# Designing a nanobody against a DUF3806 protein

The target is a DUF3806 domain-containing protein from Luteipulveratus.

Target sequence: MTEQDIRIAPVGDHERSVLHEWLDDAHQWGIDLDDLASLERAYEGYFDKVLATDPDDREDPTAVCTMIGLALGEHLVRHSALEWRVVTDPEGTDLALSTPAEDAILYPADPVMDAWSGQQRGWLQAWATELIRGVNEVHR

Starting nanobody, numbered sequentially along its chain: DVQLQESGGGLVQAGGSLRLSCAASGSTSSLVYMGWWRQAPGKEREFVARIVLRIITDLADSVKGRFTISIDSAENTLALQMNRLKPEDTAVYYCFAFVFGEYWGQGTQVTVSS

Predicted structure:
């Protein structure tokens, strides 16, 4: 991916609607967007459910990890200087977080999928707390 | 898993410069920050500098204006440029990364003679 192929834009009505649908799902899962412990419990509970299932019968975790990721992203926006943006690159258009200066891009589902693939537990609260602290120290 | 390898330490006279490097390998796509911490003999490890989301830099007050932190995204290599070194900068310098947990390098000795 080259820097010339990345475009960052404000969130429009379509993207807000998509985000709201995912956040509604998160609320139905018992996630409190202001409580990182609830996010971590949702991730850990789902991780345990899948691990208890025969490997041959395990569902694809992508949708649940995306839901948790977008809920995590909303938490980050509420508690840091990060803001939602729409990012377009040669592979497509997706929701992401950025700074007000648009000098960093974070896809919030990515850390959830990476942790899932690495079979990580107990990470989400520490990960988010350290990111919020780091971002906010620059924007005090 | 993340592996960190430091280089660039050594002996330098006060007022001199050194450049430390830290090569990161492994699963770094979810990296929150990388940075440098240091520990002088008989003292607690202290923060020196970090870079958050590969772009947002933060430096300890004691090194602002003298040290610069950067990352080469193509090489996934963190650098610390240390200028106007003082004897109190003498320490073992540790590369640090936070991803889903803490990862530390082995450390590299910086000695600043008066």
């Amino acid at each position: 991916m080259t820097e010339q192929d990345i475009r960052i834009a404000p969130v429009g009505d379509h993207e807000r609607s998509v985000l709201h649908e995912w956040l509604d799902d998160a609320h139905q899962w018992g996630i409190d967007l202001d409580d990182l412990a609830s996010l971590e419990r949702a991730y850990e509970g789902y991780f345990d459910k899948v691990l208890a299932t025969d490997p041959d019968d395990r569902e694809d975790p992508t949708a649940v990890c995306t839901m948790i990721g977008l809920a995590l992203g909303e938490h980050l926006v509420r508690h840091s200087a990060l803001e939602w943006r729409v990012v377009t690159d040669p592979e497509g258009t997706d929701l992401a977080l950025s700074t007000p200066a648009e000098d960093a891009i974070l896809y919030p589902a990515d850390p959830v999928m990476d942790a899932w693939s690495g079979q990580q537990r107990g990470w989400l609260q520490a990960w988010a707390t350290e990111l919020i602290r780091g971002v906010n120290e620059v924007h005090r | 898993d993340v592996q960190l390898q430091e280089s660039g330490g050594g002996l330098v006279q006060a007022g001199g410069s050194l450049r430390l490097s830290c090569a990161a390998s492994g699963s770094t796509s979810s990296l929150v920050y990388m940075g440098w911490w240091r520990q002088a003999p008989g003292k607690e490890r202290e923060f020196v500098a970090r870079i958050v989301l590969r772009i947002i830099t933060d430096l300890a007050d004691s090194v602002k204006g003298r040290f610069t932190i950067s990352i080469d995204s193509a090489e996934n290599t963190l650098a610390l440029q240390m200028n106007r070194l003082k004897p109190e900068d003498t320490a073992v310098y540790y590369c640090f990364a936070f991803v889903f947990g803490e990862y530390w390098g082995q450390g590299t000795q910086v000695t600043v003679s008066s």

Every structure and outcome here is a model's prediction, and none comes from an experiment.

## Glutamine in place of Val99

Q: The binder's Val99, in CDR3, only grazes the target's Trp127. What happens with glutamine there?

A: The design is more likely to bind, by the model, and becomes the incumbent. Gln99 also just grazes Trp127, and the binder's Tyr33 loses its hydrogen bond to target Glu130, so the contacts do not explain the gain.

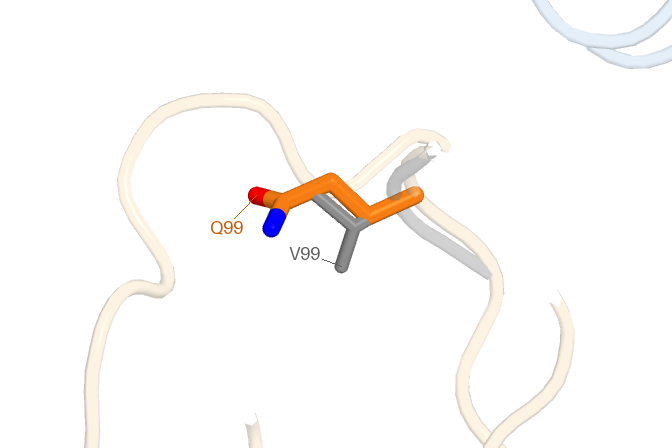
Glutamine (orange) in place of Val99 (gray), with no target residue (blue in other close-ups) near enough to draw. In every panel, a dashed line is a polar contact in that particular model; the text follows the consensus of the predictions, so the two can differ.

## Tryptophan in place of Gln99

Q: The binder's Gln99 hardly reaches target Trp127. How does tryptophan fare in its place?

A: It is predicted to diminish binding sharply, and Gln99 stays. The model cannot place this binder with confidence, perhaps because the bulky indole disturbs CDR3.

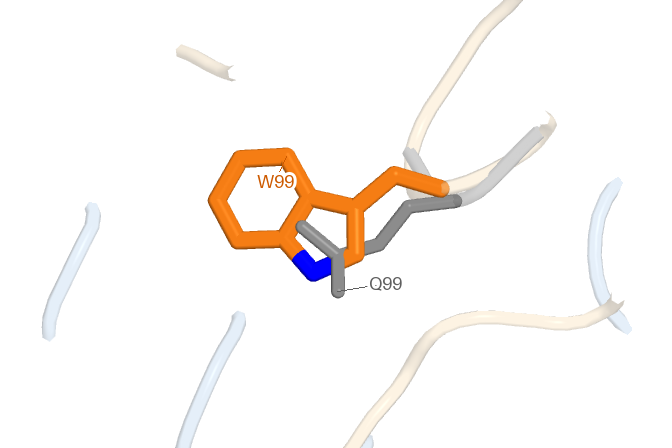
Tryptophan in place of Gln99, with no target residue near enough to draw.

## Leucine in place of Phe100

Q: The binder's Phe100, in CDR3, nestles among target Pro111, Asp114, Ala115, Gln120, Trp123 and Trp127. What does leucine do here?

A: By the model, this design is less likely to bind, so the incumbent stands. Leu100 loses Pro111 and Trp127, although the binder's Phe98 picks up the latter. Leucine is hydrophobic too, but probably fills the site less fully than a broad, flat ring.

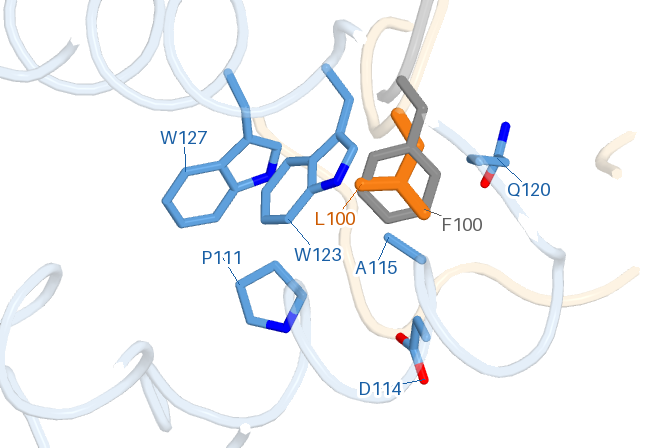
Leucine in place of Phe100, amid target Pro111, Asp114, Ala115, Gln120, Trp123 and Trp127.

## Threonine in place of Phe100

Q: Suppose the binder's Phe100, lying against target Trp123, Trp127 and their neighbors, becomes threonine. What follows?

A: Predicted binding falls steeply, and phenylalanine remains. No reliable binding arrangement emerges. A small, polar side chain presumably leaves much of this largely hydrophobic site empty.

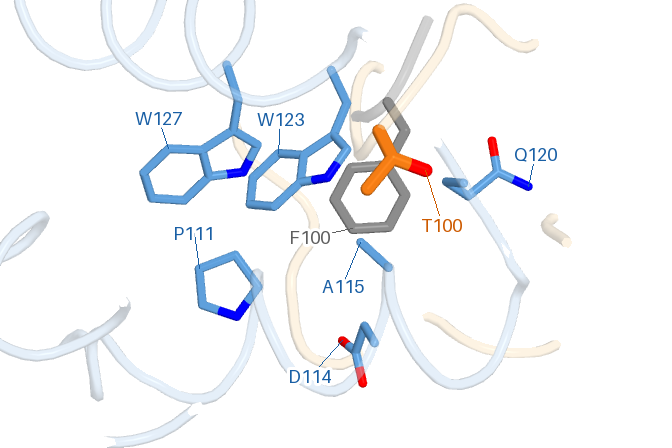
Threonine in place of Phe100, with target residues including Pro111, Trp123 and Trp127.

## Asparagine in place of Ser30

Q: In CDR1, the binder's Ser30 rests on target Pro111, hydrogen-bonds to Asp114 and has a backbone hydrogen bond with Trp127. How does asparagine compare?

A: The model finds the design far less likely to bind, and Ser30 is kept. The complex is too uncertain to read contacts from. Both residues are polar, so the likely trouble is fitting a larger amide where a short hydroxyl sits.

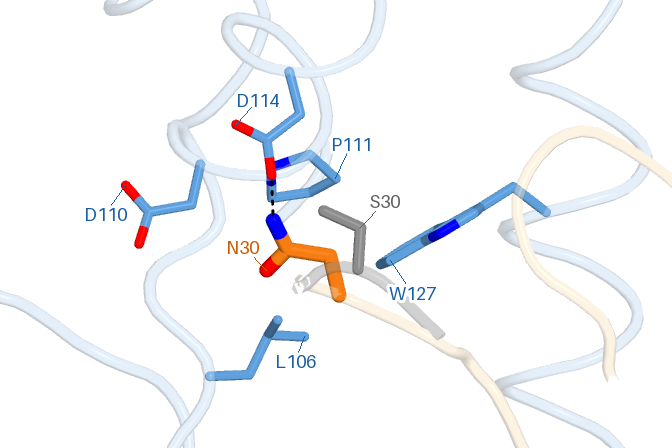
Asparagine in place of Ser30, beside target Leu106, Asp110, Pro111, Asp114 and Trp127.

## Tyrosine in place of Phe100

Q: Tyrosine adds a hydroxyl to the binder's Phe100 ring, whose target contacts include Pro111, Ala115, Trp123 and Trp127. What is the effect?

A: The substitution is predicted to diminish binding and is dropped. Tyr100 hydrogen-bonds to the backbone of Pro111 and Ala115 while still lying against Ala115, Gln120 and both tryptophans of the target. The new bonds may not repay the cost of stripping water from the hydroxyl and making room for it.

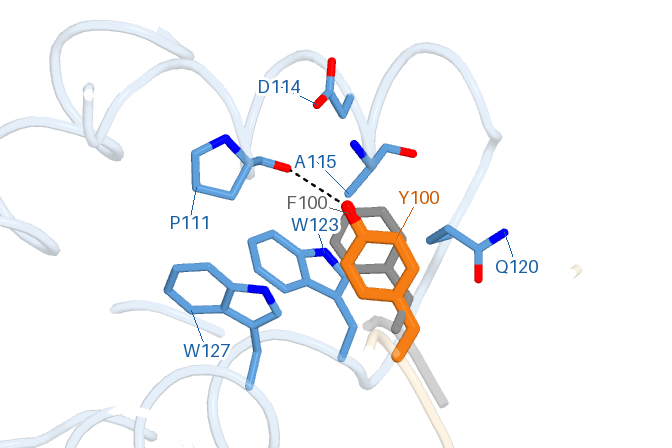
Tyrosine in place of Phe100, with target residues including Pro111, Ala115 and Trp123.

## Serine in place of Leu53

Q: The binder's Leu53, in CDR2, sits against target Ala104 and Leu131. What if it becomes serine?

A: Binding is much less likely, by the model, and the incumbent holds. The binder's position on the target becomes uncertain. Serine is probably too short and polar to cover this nonpolar patch.

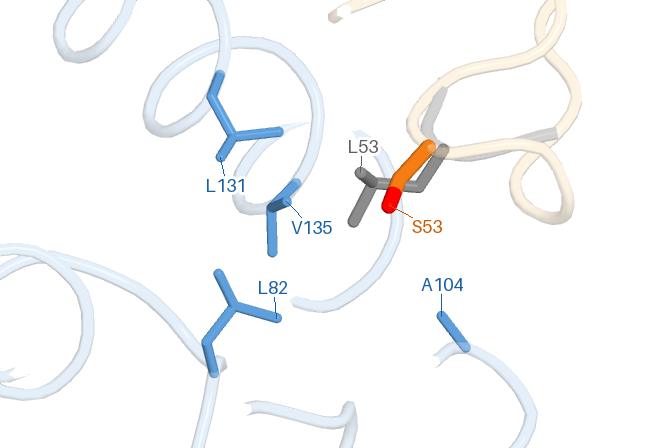
Serine in place of Leu53, near target Leu82, Ala104, Leu131 and Val135.

## Leucine in place of Thr57

Q: Thr57, in the binder's CDR2, brushes target Val138. What comes of putting leucine there?

A: Predicted binding is essentially unchanged, and Thr57 stays. Leu57 likewise only brushes Val138, suggesting that extra hydrophobic surface here has little to rest on.

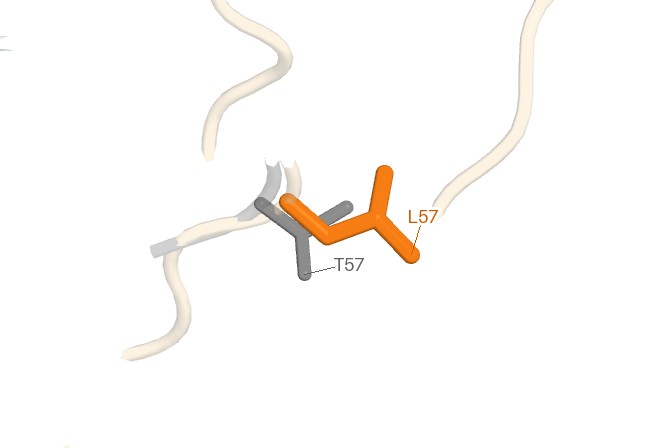
Leucine in place of Thr57, with no target residue near enough to draw.

## Methionine in place of Gln99

Q: Methionine is about as long as the binder's Gln99, which skims target Trp127. Which way does this substitution go?

A: The design is less likely to bind, by the model, so glutamine remains. Met99 makes the same glancing contact, which leaves the result unexplained. Since glutamine also beats valine and tryptophan, the position may prefer a polar side chain.

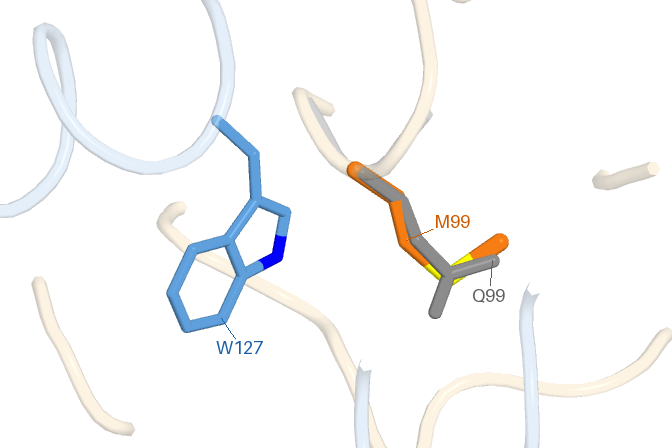
Methionine in place of Gln99, beside target Trp127.

## Alanine in place of Ser29

Q: The binder's Ser29, in CDR1, hydrogen-bonds to target Asp114. How does the design fare with alanine?

A: Alanine is predicted to diminish binding and is not carried forward. Ala29 scarcely meets Asp114, and the missing bond between hydroxyl and carboxylate is the likely cost.

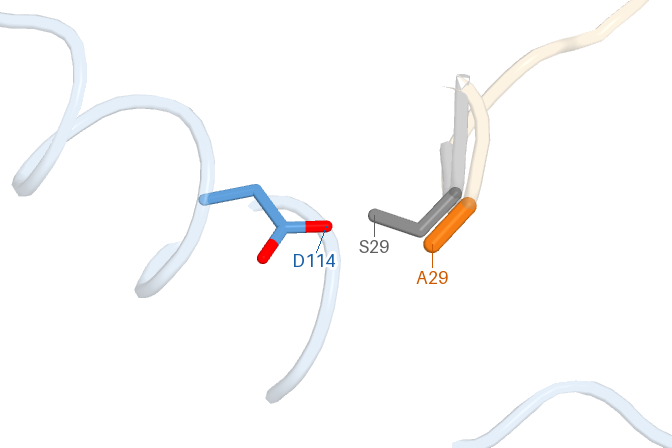
Alanine in place of Ser29, beside target Asp114.

## Isoleucine in place of Phe100

Q: What happens when isoleucine takes over from the binder's Phe100, against target Pro111, Trp123, Trp127 and their neighbors?

A: The model makes binding far less likely, and Phe100 stays. It offers no trustworthy placement of the binder. Isoleucine fares worse than its isomer leucine, so branching next to the backbone, a feature shared with threonine, may suit this site especially poorly.

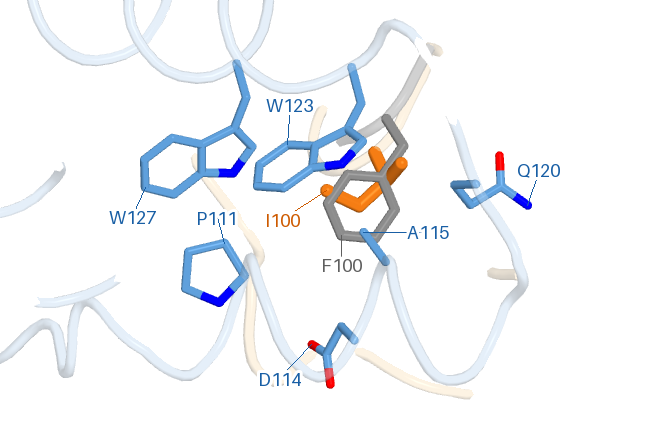
Isoleucine in place of Phe100, with target residues including Pro111, Trp123 and Trp127.

## Alanine in place of Val52

Q: In CDR2, the binder's Val52 lies over Gly134 in a target helix. What does trimming it to alanine do?

A: Predicted binding diminishes, leaving the incumbent in place. Ala52 has no consistent contact with the target, and the binder's Phe100 loses touch with target Pro111. Glycine has no side chain, so the binder probably needs more reach than a methyl group provides.

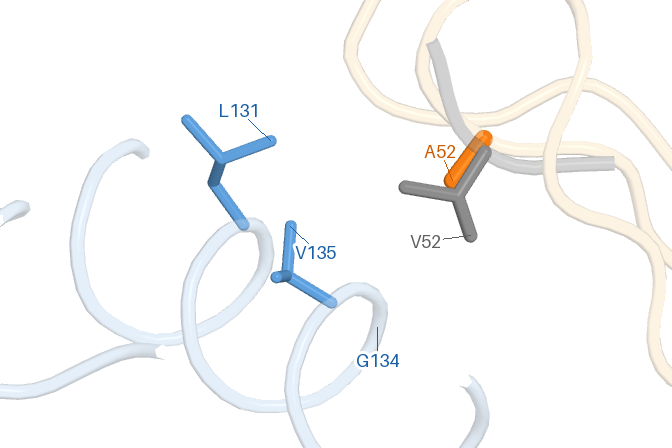
Alanine in place of Val52, near target Leu131, Gly134 and Val135.

## Threonine in place of Asp58

Q: The binder's Asp58, in CDR2, sits near target Glu137, and both are negatively charged. What changes with neutral threonine?

A: By the model, the design is about as likely to bind as the incumbent, which keeps Asp58. Thr58 lightly touches target Glu137 and Val138, while the binder's Phe100 loses target Pro111. The repulsion may be weak, or its relief may be offset elsewhere.

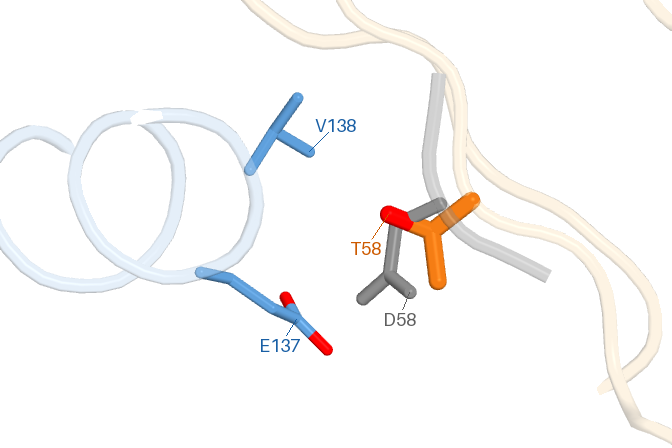
Threonine in place of Asp58, beside target Glu137 and Val138.

## Isoleucine in place of Val52

Q: Isoleucine is one carbon larger than the binder's Val52, which covers target Gly134. How does it compare?

A: It is predicted to boost binding, and this design is the new incumbent. Ile52 still covers Gly134, and the binder's Asp58 now rests against target Val138. Together with the alanine result, this suggests that a fuller side chain fits the hollow over the glycine better.

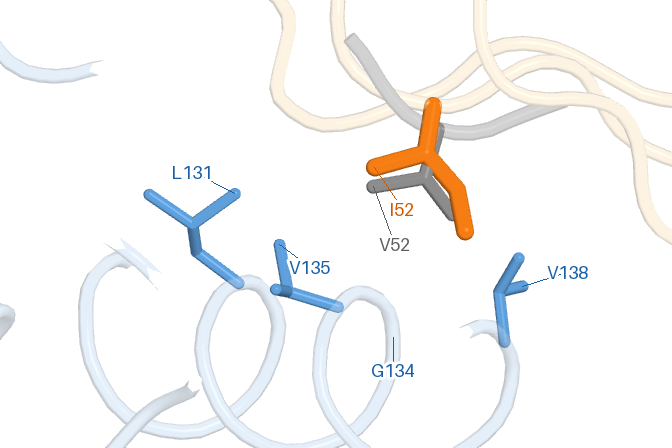
Isoleucine in place of Val52, near target Leu131, Gly134, Val135 and Val138.

## Leucine in place of Ile56

Q: The binder's Ile56, in CDR2, leans on target Val138. What happens with leucine, equal in size but branched differently?

A: Binding becomes more likely, by the model, and Leu56 joins the incumbent. It keeps Val138 and also reaches target Thr99 and His139. Branching farther from the backbone probably lets it span this wider patch.

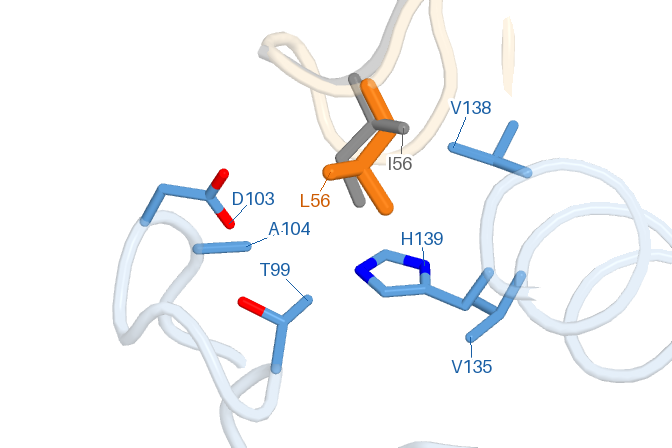
Leucine in place of Ile56, with target residues including Thr99, Val138 and His139.

## Valine in place of Ser29

Q: What if valine replaces the binder's Ser29, a hydrogen-bond partner of target Asp114?

A: The model rates this design less likely to bind, so serine stays. Both Val29 and the binder's Ser30 now press against Asp114, but valine's side chain cannot hydrogen-bond. As with alanine, nonpolar contact seems a poor trade for a hydroxyl beside a carboxylate.

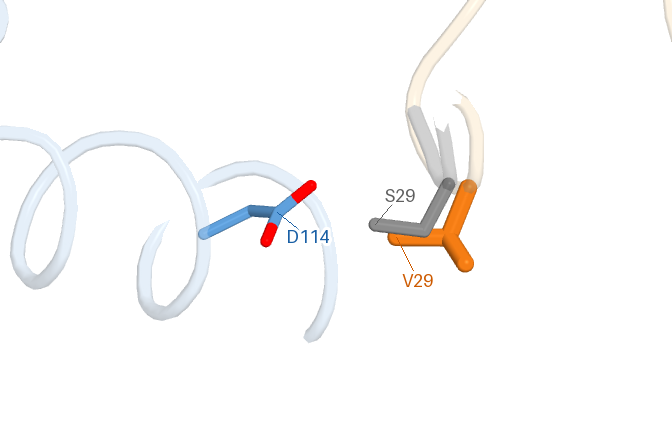
Valine in place of Ser29, beside target Asp114.

## Arginine in place of Leu53

Q: The binder's Leu53 contacts target Ala104 and Leu131. What does long, positively charged arginine do there?

A: It is predicted to diminish binding greatly, and the incumbent stands. Arg53 keeps Leu131 but loses Ala104, and the binder's Leu56 loses target His139. Taken with serine, this suggests that the patch needs a hydrophobic partner.

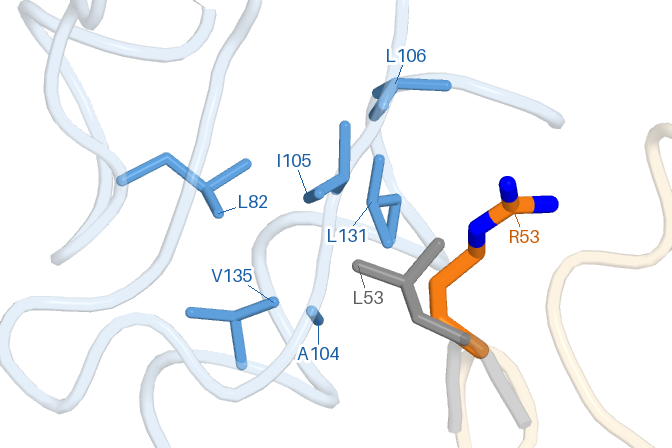
Arginine in place of Leu53, with target residues including Ala104, Leu131 and Val135.

## What this target wants from a binder

The best design has isoleucine in place of Val52, leucine in place of Ile56 and glutamine in place of Val99. By the model, it is far more likely to bind than the starting nanobody, and its interface is predicted with confidence.

Final sequence: DVQLQESGGGLVQAGGSLRLSCAASGSTSSLVYMGWWRQAPGKEREFVARIILRILTDLADSVKGRFTISIDSAENTLALQMNRLKPEDTAVYYCFAFQFGEYWGQGTQVTVSS

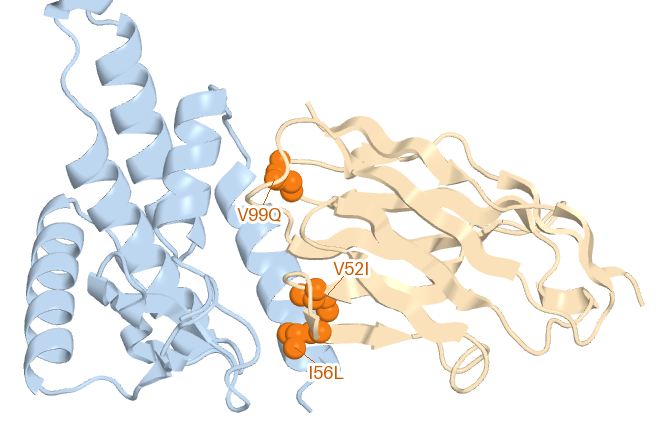
The final complex, with the target pale blue, the binder pale orange and the substituted Ile52, Leu56 and Gln99 as orange spheres.

In the binder's CDR3, the predictions favor phenylalanine at position 100, against target Trp123 and Trp127, and glutamine at 99, for reasons the contacts leave open. In CDR1 they favor small serines at 29 and 30, each hydrogen-bonded to target Asp114. In CDR2 they favor well-fitted hydrophobic side chains: isoleucine at 52 over target Gly134, leucine at 53 on Ala104 and Leu131, and leucine at 56 across Thr99, Val138 and His139.

The binder's Asp1, Val32, Tyr33, Ile55 and Phe98 also touch the target in the final complex, with Tyr33 again bonded to target Glu130, but no substitution tests them. The substitutions tried at binder positions 57 and 58 make little difference.

The predictions argue most strongly against giving the binder a polar or charged residue at 53, threonine or isoleucine at 100, asparagine at 30 or tryptophan at 99. They also disfavor removing the hydroxyl at 29, shrinking residue 52, and using methionine at 99 or leucine or tyrosine at 100.